# Changing a minibinder against a bacterial NADP-dependent oxidoreductase domain-containing protein

Target sequence: MMAKRKLAWNGPEIGYLGYDAMVLEGCYGGSGIERAIDVVHRALDAGMTMIDTADAYGNGHNEALVGKALRGRRDEAFIATKFGIVFDEEESGTDFLTGWNLPLKINGRSEYVRKALDISLRRLDVEEIDLWYMHYTDPGTPIEETVGAMEDAVRAGKVRYLGLSNVTAEEVRRAHAIHPITAVHYEYSLWRREAEEDLLPTLRELGISLVAWSPLGSDFAKTNRDRFEPFMGIAKELGITPAQLALAWVLHQGDDIIPVPGTRRPERIDENAKAADIALDITTLHRIDELARPGMSEGAAFV

Starting binder sequence: SEYEELRDKVKKLAKLVSSGKMSRWIRFLLYMLGQSIINEIMEVLEDEGSDDSEFDELFELYMEFRDKLRSSSSSDSSSR

This is the structural model for those sequences.
Amino acid sequence: MMAKRKLAWNGPEIGYLGYDAMVLEGCYGGSGIERAIDVVHRALDAGMTMIDTADAYGNGHNEALVGKALRGRRDEAFIATKFGIVFDEEESGTDFLTGWNLPLKINGRSEYVRKALDISLRRLDVEEIDLWYMHYTDPGTPIEETVGAMEDAVRAGKVRYLGLSNVTAEEVRRAHAIHPITAVHYEYSLWRREAEEDLLPTLRELGISLVAWSPLGSDFAKTNRDRFEPFMGIAKELGITPAQLALAWVLHQGDDIIPVPGTRRPERIDENAKAADIALDITTLHRIDELARPGMSEGAAFV
Amino acid sequence: SEYEELRDKVKKLAKLVSSGKMSRWIRFLLYMLGQSIINEIMEVLEDEGSDDSEFDELFELYMEFRDKLRSSSSSDSSSR
């Protein structure tokens, strides 16, 4: 059984790694859905108790898939989902352009927050969400309004813990002043270390955990090939996979970090889970750090 | 082969991105599928140790898809 660590300074214990269900999108119909359910079951069996989804993933399809997979197994899972990205053209929201020129419409208004909650509860087929994230800050809504509505959900017994995704350190401080924030979901890997600048120090000050999305940094590994090949060499020396080394490295950056890798392949679930058992000594950590120091990675960041 | 299957998936994604106007939801879906594809490419590389030319081709195709997805909003900019 996978070791557990606290989420936040005083929160629940969860497995060292969670499972990112986003990667299951694209499995439509028939045996594809059954395989996706089997992957979620394998993640739970491996001790990845945090199952990470969002209402935006597949425009609701992902939450419904997770809900189906967890039917009869709800008590084994720590369900994390997200709200705020809007695809319905009749729904209001603020335009937001990501660093990839990916246009989003974000709605953080309290009326929408309440509506989104009820829809997520229905799709997941649960009475209570364990961790509920604001997916992005709505530029047109004070974060205090959004978080105030999220707090109402906690008081109503529909959500246990609150989180924020893709936010600044300042936004974390403002939100935390309204209601304790338990986790921040943010891009973090050996190849994308921007969270270390302002965000991670602020989270540590406040006792908030980092949930690291894209912890393998696959999108950036090839463009940083001169460092990736020596990294694979270190993994080979240790008798582990590059993915295991990457995840172990993230875990060694602090006991307040929960990586959420995703895969569609059951054998990769087992491989990723073993990263929780890998101890990296200081010499190895130093070697890895020399390959991928902050600011050395190339390529456009951001979703 | 796994290489050929991945190559076909990446080419299919690139065609979808090149088809013109896309809703926010379709663009977000294509982004999510791309993240899954790059992860699969890395998984195959770990398993097979495929030669550099095959995986250089896959990465170039993926990067081409990614660049097209990013630039589809930039075509709005160039029309100004």

All structures and binding outcomes described here were computed, not measured.

## Candidate 1: M32N and D52M

The changes M32N and D52M were predicted to outperform the starting design, the first baseline. On binder helix 2, Met32 had rested against target Met22, Glu25 and Tyr57, whereas the smaller, polar Asn32 kept only Met22. On helix 3, Asp52 had formed a salt bridge with target Arg225, which Met52 merely grazed.

The binder also shifted, gaining hydrogen bonds from its Gln35 and Asn39 to target Ser218 and Lys222, respectively. The benefit may have come from this repositioning, but neither change could be credited alone. Both were carried forward.

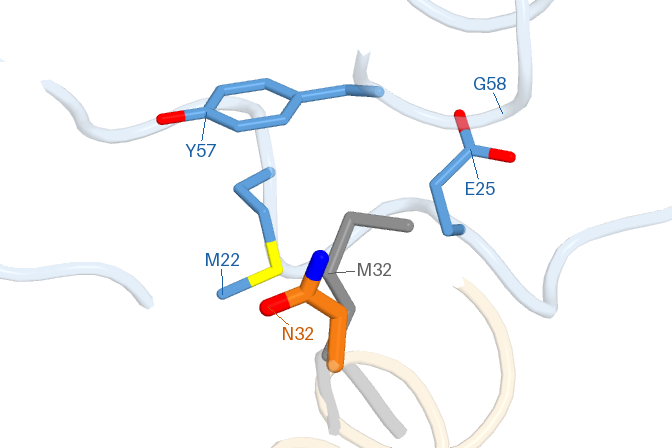
M32N beside target Met22, Glu25 and Tyr57, with the old side chain gray, the new one orange and target residues blue. Only one of the repeated predictions is pictured each time, with dashes for its possible hydrogen bonds; a bond that most other predictions lack is treated as absent in the text.

## Candidate 2: W25T and Y31I

Modelling placed W25T with Y31I far below the baseline. On binder helix 2, Trp25 had lain against target Gly58, Asn59 and Phe87, and Tyr31 against target Trp100 and Phe302. No reliable arrangement of the complex emerged, so the new contacts were unknown. Short, branched side chains may have been poor replacements for broad rings against these loops.

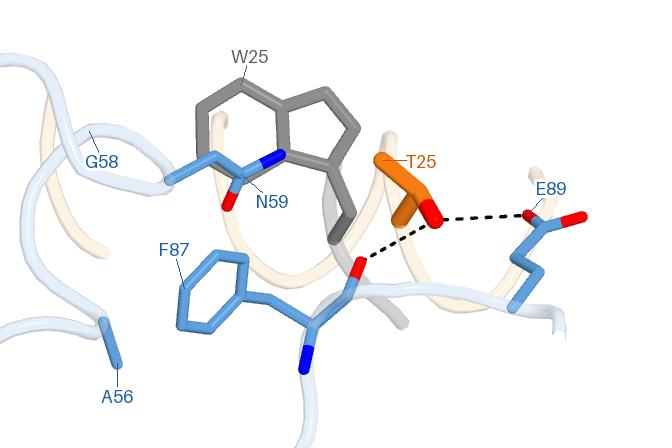
W25T with target Gly58, Asn59 and Phe87.

## Candidate 3: L29Q and Q35M

Built into the baseline, L29Q and Q35M loosened predicted binding. On binder helix 2, Leu29 had only brushed target Tyr28, while Gln29 hydrogen-bonded to the backbone of target Gly58. Binder Gln35 had hydrogen-bonded to target Ser218, but Met35 made just glancing contact with that serine and target Met22. The lost polar contact may have been worth more than the new one.

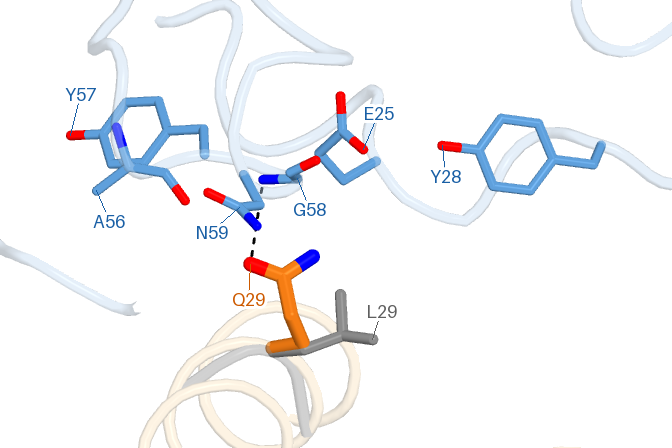
L29Q with target Tyr28, Tyr57 and Gly58.

## Candidate 4: W25E, R27A and S71E

The binder carrying W25E, R27A and S71E was predicted to grip the target far less tightly. Its Glu25 gave up the tryptophan's contact with target Gly58, but stayed against Phe87 and hydrogen-bonded to Asn59. Nearby, Ala27 lost the arginine's packing against target Pro103. On helix 3, Ser71 had shared a backbone hydrogen bond with target Asn101, whereas Glu71 found no lasting partner. The binder shifted, perhaps because its hold on this target strand had weakened.

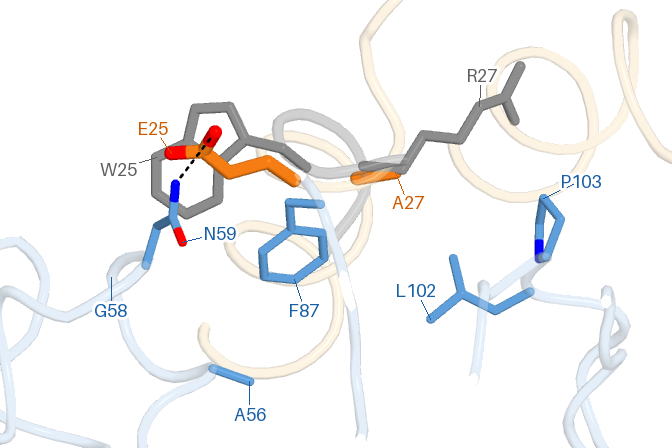
W25E and R27A with target Asn59, Phe87, Leu102 and Pro103.

## Candidate 5: W25E, K68R and S73V

Relative to the baseline, W25E, K68R and S73V raised predicted affinity. Binder Glu25 again hydrogen-bonded to target Asn59 and lay against Phe87. On helix 3, neither Lys68 nor Arg68 engaged the target steadily. Ser73 had skimmed target Asn101, while Val73 settled against target Pro103, a suitable nonpolar partner.

The binder shifted, adding contacts from its Arg24 to target Phe87 and its Phe28 to target Leu102, although the hydrogen bonds gained in candidate 1 disappeared. Since W25E also occurred in candidate 4, the accompanying changes probably explained the opposite outcomes. All three changes joined the baseline.

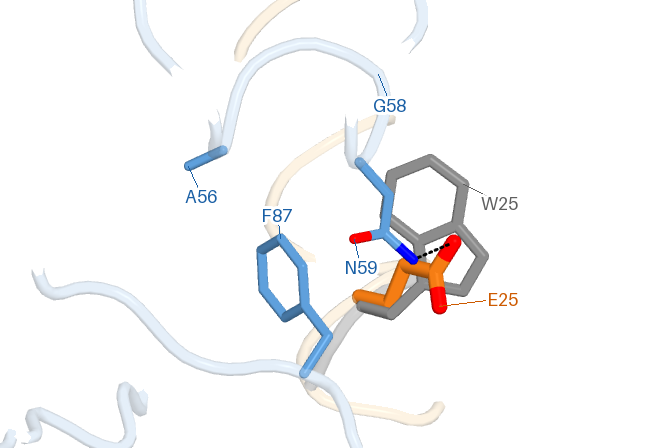
W25E with target Gly58, Asn59 and Phe87.

## Candidate 6: Y31G and M63A

The pair Y31G and M63A was predicted to underperform the baseline by a wide margin. Binder Tyr31 had nestled against target Trp100, Leu102 and Phe302, which glycine hardly reached. On helix 3, Ala63 lost the methionine's faint contact with target Lys222 and Thr223. Removing the ring was the likelier cause, and glycine may also have destabilized helix 2.

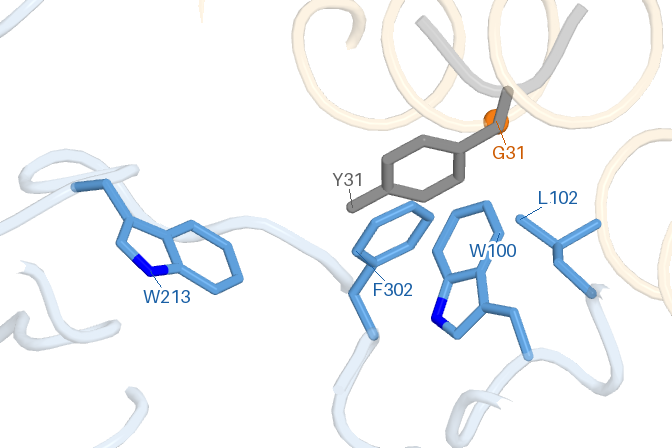
Y31G with target Trp100, Leu102 and Phe302.

## Candidate 7: E46A, D56M and E60A

Computation put E46A, D56M and E60A far below the baseline. On binder helix 2, Glu46 had formed a salt bridge with target Arg268 and a hydrogen bond to the Ala243 backbone; Ala46 kept only packing against target Thr241. On helix 3, Asp56 had paired with target Lys222 and Arg225, and Glu60 with Lys222. Their neutral replacements could not form these bridges, and the binder shifted. This basic region of the target appeared to favor acidic partners.

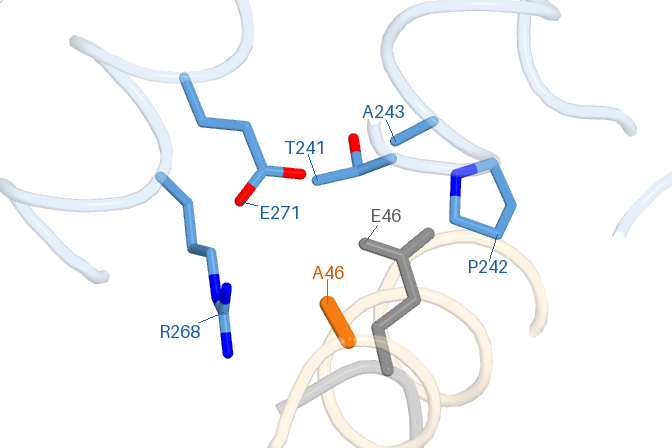
E46A with target Thr241, Ala243 and Arg268.

## Candidate 8: M42W and S77I

Introducing M42W and S77I weakened modelled binding. On binder helix 2, Met42 had fitted against target Ser218, Ala221 and Phe228. The bulkier Trp42 met target Leu216, Phe220, Phe228 and Pro242, while position 77 on helix 3 had no lasting contact before or after. Despite new hydrogen bonds nearby, binder Asn39 lost its bond to target Ser218, and binder Ile38 left target Asp219. The large ring may have disturbed its neighbors' fit.

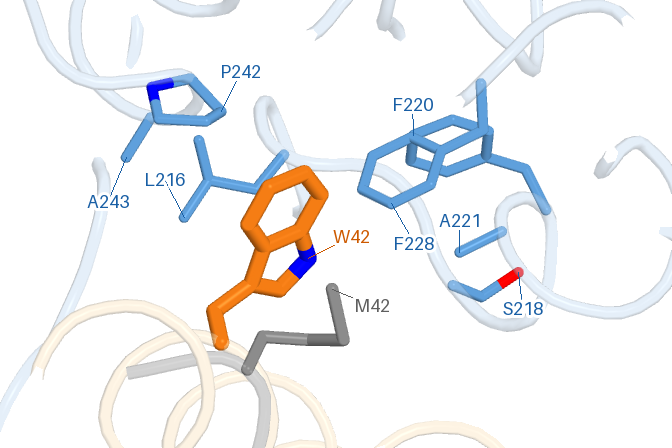
M42W with target Leu216, Ser218, Phe220 and Phe228.

## Candidate 9: R24Y, M42W and Y62L

With R24Y, M42W and Y62L, the binder was expected to hold the target far less tightly. On helix 2, Tyr24 preserved the arginine's packing but replaced its salt bridge to target Asp95 with a hydrogen bond. Binder Trp42 left target Ser218 and Ala221 and bonded to the Leu216 backbone. On helix 3, Leu62 lost the tyrosine's hydrogen bond and packing with target Asp219. Weaker pairing with these aspartates plausibly added to any cost of the tryptophan.

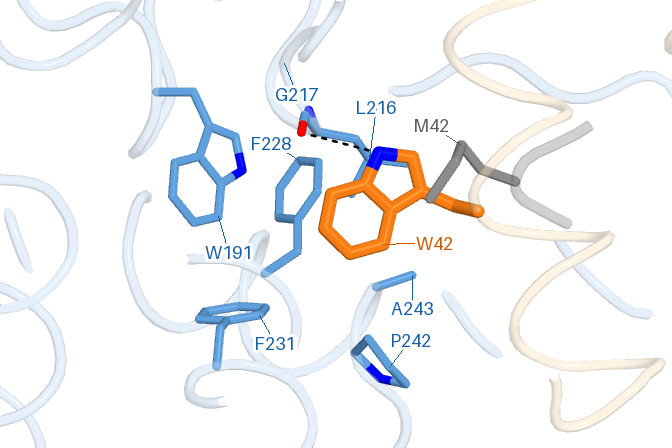
M42W with target Leu216, Phe228, Phe231 and Pro242.

## Candidate 10: M42W and D56M

Compared with the baseline, M42W and D56M greatly lowered predicted affinity. Binder Trp42 again bonded to the backbone of target Leu216, and binder Asn39 again lost its bond to target Ser218. Binder Met56 lay against target Arg225 and Phe228, without the aspartate's salt bridges to Lys222 and Arg225. The steeper fall than in candidate 8 suggested that nonpolar packing was a poor substitute for charge pairing here.

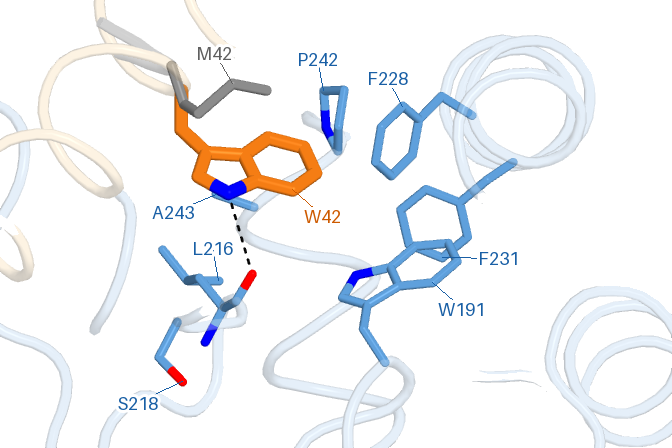
M42W with target Leu216, Ser218, Phe231 and Pro242.

## Candidate 11: R27A, I38N and M42W

The set R27A, I38N and M42W, all on helix 2, was predicted to underperform the baseline. Binder Ala27 no longer reached target Pro103. Ile38 had leaned on target Ser218 and Asp219, whereas Asn38 met Ser218 and Phe220 and hydrogen-bonded to the Gly217 backbone. Binder Trp42 bonded to target Leu216 as before. Every candidate with this tryptophan fared worse and lost the bond from binder Asn39 to target Ser218, although none tested it alone.

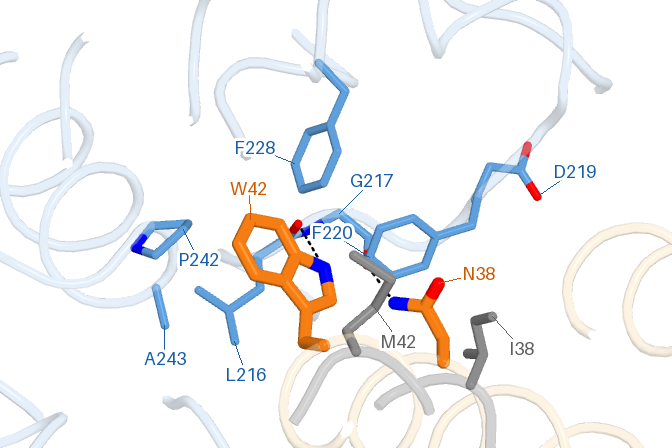
M42W and I38N with target Leu216, Gly217, Phe220 and Phe228.

## Candidate 12: I38N, L45A and R66M

The predictions placed I38N, L45A and R66M far below the baseline. This time binder Asn38 only skimmed target residues Gly217 to Phe220, and Ala45 lost the leucine's light touch on target Met232. On helix 3, Met66 stayed against target Trp100 but lacked the arginine's salt bridge to Asp219. Losing both packing and charge pairing around that aspartate probably contributed.

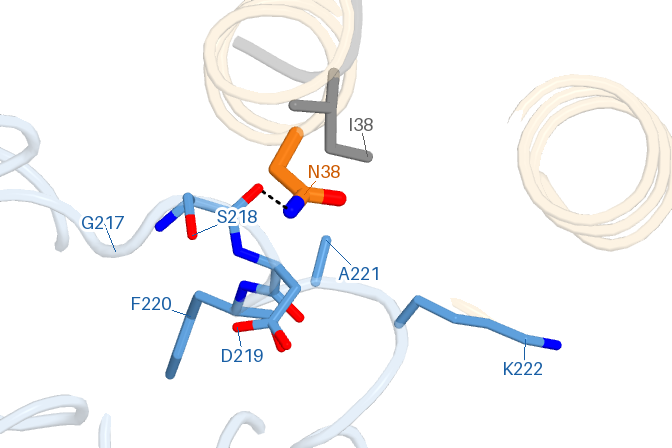
I38N with target Gly217, Ser218, Asp219 and Phe220.

## Candidate 13: Q35N and V44S

Added to the baseline, Q35N and V44S greatly loosened predicted binding. On binder helix 2, Gln35 had rested against target Asp219, while Asn35, one methylene shorter, had no steady partner. Both Val44 and Ser44 merely brushed target Arg265. Elsewhere, binder Arg24 left target Phe87, and binder Arg70 lost its backbone hydrogen bond to target Asn101. These modest losses did not readily explain so large a drop.

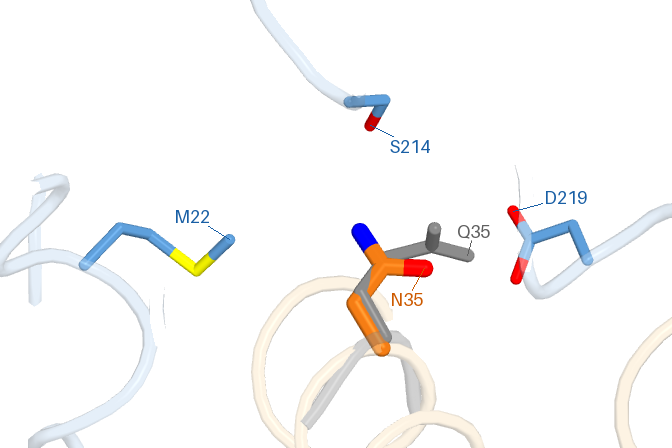
Q35N with target Met22, Ser214 and Asp219.

## Candidate 14: R24K and R27E

The R24K and R27E form was predicted to grip the target far less tightly. Binder Arg24 had paired with target Asp95 while lying along Phe87, Pro103, Leu104 and Lys105, and binder Arg27 had also met Pro103. The new complex was too uncertain to assign contacts. Lysine keeps the charge but lacks arginine's flat guanidinium group, and glutamate reverses the charge; either could have mattered.

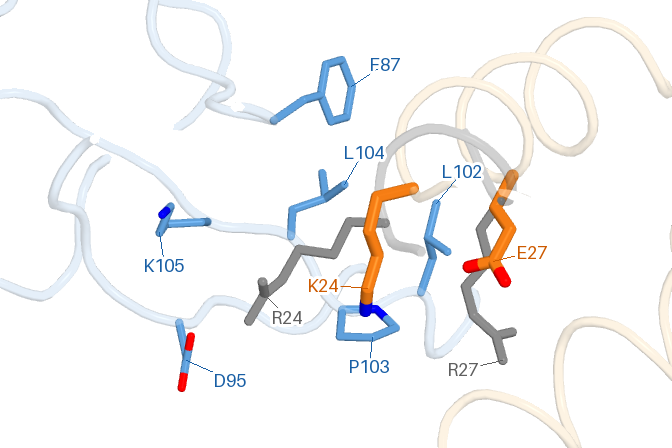
R24K and R27E with target Phe87, Asp95 and Pro103.

## Candidate 15: L33Q and L69F

Against the baseline, L33Q and L69F lowered computed affinity. On binder helix 2, Gln33, like the leucine, sat at the fringe of target Glu25, Gly26 and Arg264. On helix 3, Phe69 kept the contact with target Trp100 and added Leu102. However, binder Arg24 lost its packing against target Phe87, Pro103 and Leu104, which may have outweighed the local gain.

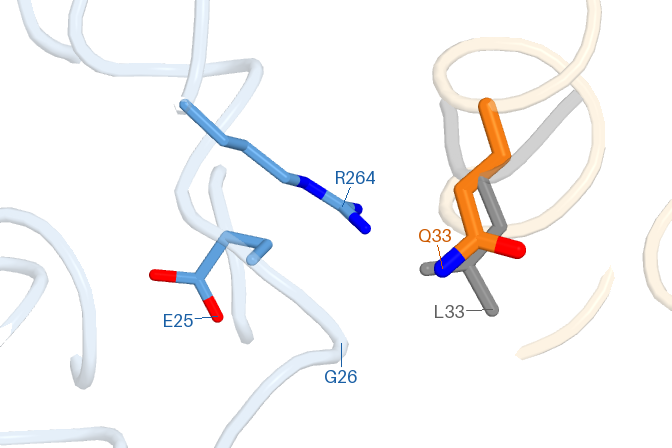
L33Q with target Glu25, Gly26 and Arg264.

## Candidate 16: S36D and I38Q

Together, S36D and I38Q were predicted to fall far short of the baseline. On binder helix 2, Asp36 stayed against target Val23 but lost the serine's hydrogen bond to its backbone. Binder Gln38 added bonds to the backbone of target Ser218, Asp219 and Phe220, while binder Asn39 lost its bond to Ser218. Burying polar groups strips them of water, and the new bonds may not have repaid that cost.

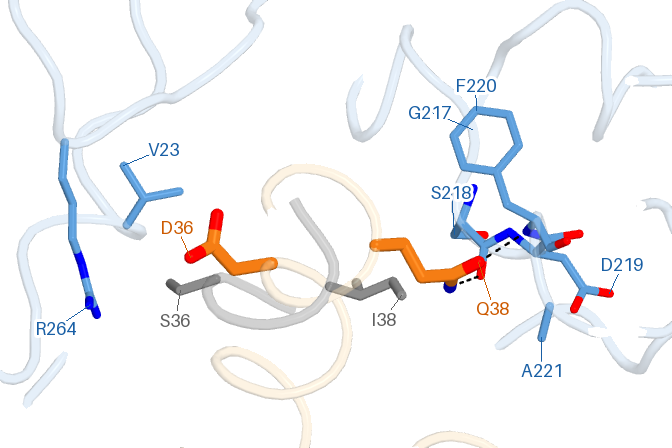
I38Q and S36D with target Val23, Ser218, Asp219 and Phe220.

## Candidate 17: R24E and F28L

Modelling ranked R24E with F28L far below the baseline. Binder Glu24 exchanged the salt bridge to target Asp95 for one to Lys105, and came near the like-charged target Glu89. Also on helix 2, Phe28 had spanned target Ala56, Tyr57, Ile85, Phe87, Leu102 and Leu104, whereas Leu28 met only Asn59 and Phe87. The binder shifted, plausibly because of both the charge reversal and the poorer coverage of this hydrophobic patch.

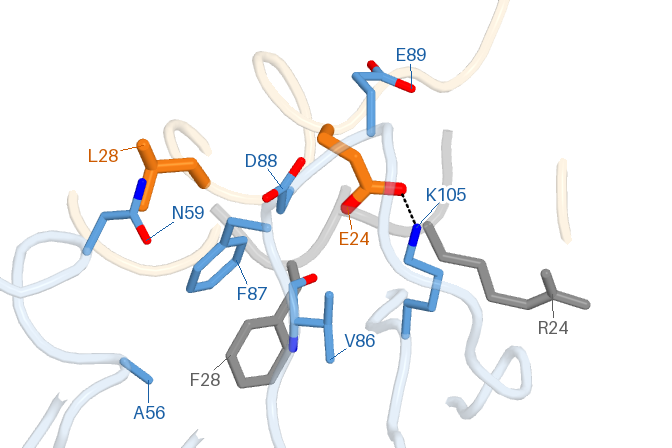
R24E and F28L with target Asn59, Phe87, Glu89 and Lys105, with the old binder overlaid on the new pose.

## The final design: W25E, M32N, D52M, K68R and S73V

Candidate 5, which included the changes from candidate 1, was the best overall and was predicted to bind far better than the starting design.

Final binder sequence: SEYEELRDKVKKLAKLVSSGKMSREIRFLLYNLGQSIINEIMEVLEDEGSDMSEFDELFELYMEFRDRLRSSVSSDSSSR

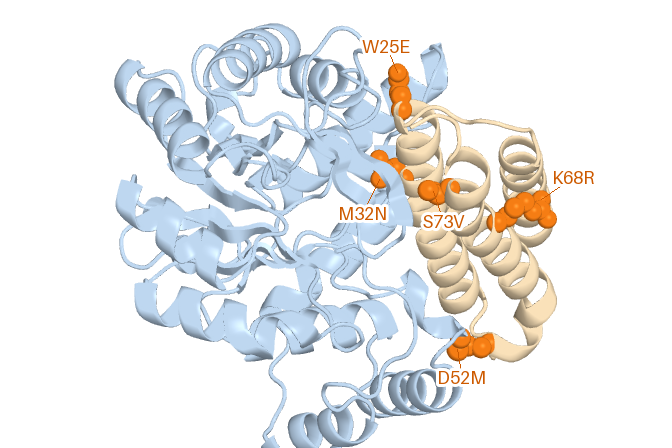
The whole final complex, with the target pale blue, the binder pale orange and side chains that differ from the start as orange spheres.

## What the predictions favored against this target

Changes always came in groups, so preferences at single positions remained inferences. On binder helix 2, the predictions favored arginine at 24 beside target Asp95, and aromatic rings at 28 and 31 against the hydrophobic surface around target Phe87 and Trp100. Position 25 accepted glutamate, and 32 accepted asparagine. Near target Ser218 and Asp219, the favored binder combined polar Gln35 and Asn39 with medium-sized, nonpolar Ile38 and Met42.

Charge pairing also appeared important, with acidic binder residues at 46, 56 and 60 facing target Arg268, Arg225 and Lys222, and binder Arg66 joining Tyr62 at target Asp219. Helix 3 accommodated nonpolar Val73 against target Pro103, and Met52, which in the final design lay against target Ala221, Arg225, Phe228, Glu229 and Met232.

The predictions disfavored combinations that removed the rings at binder positions 28 or 31, replaced Arg24 or Arg27, neutralized these charge pairs, made position 38 polar or put tryptophan at 42. New contacts often failed to compensate for disturbing existing ones.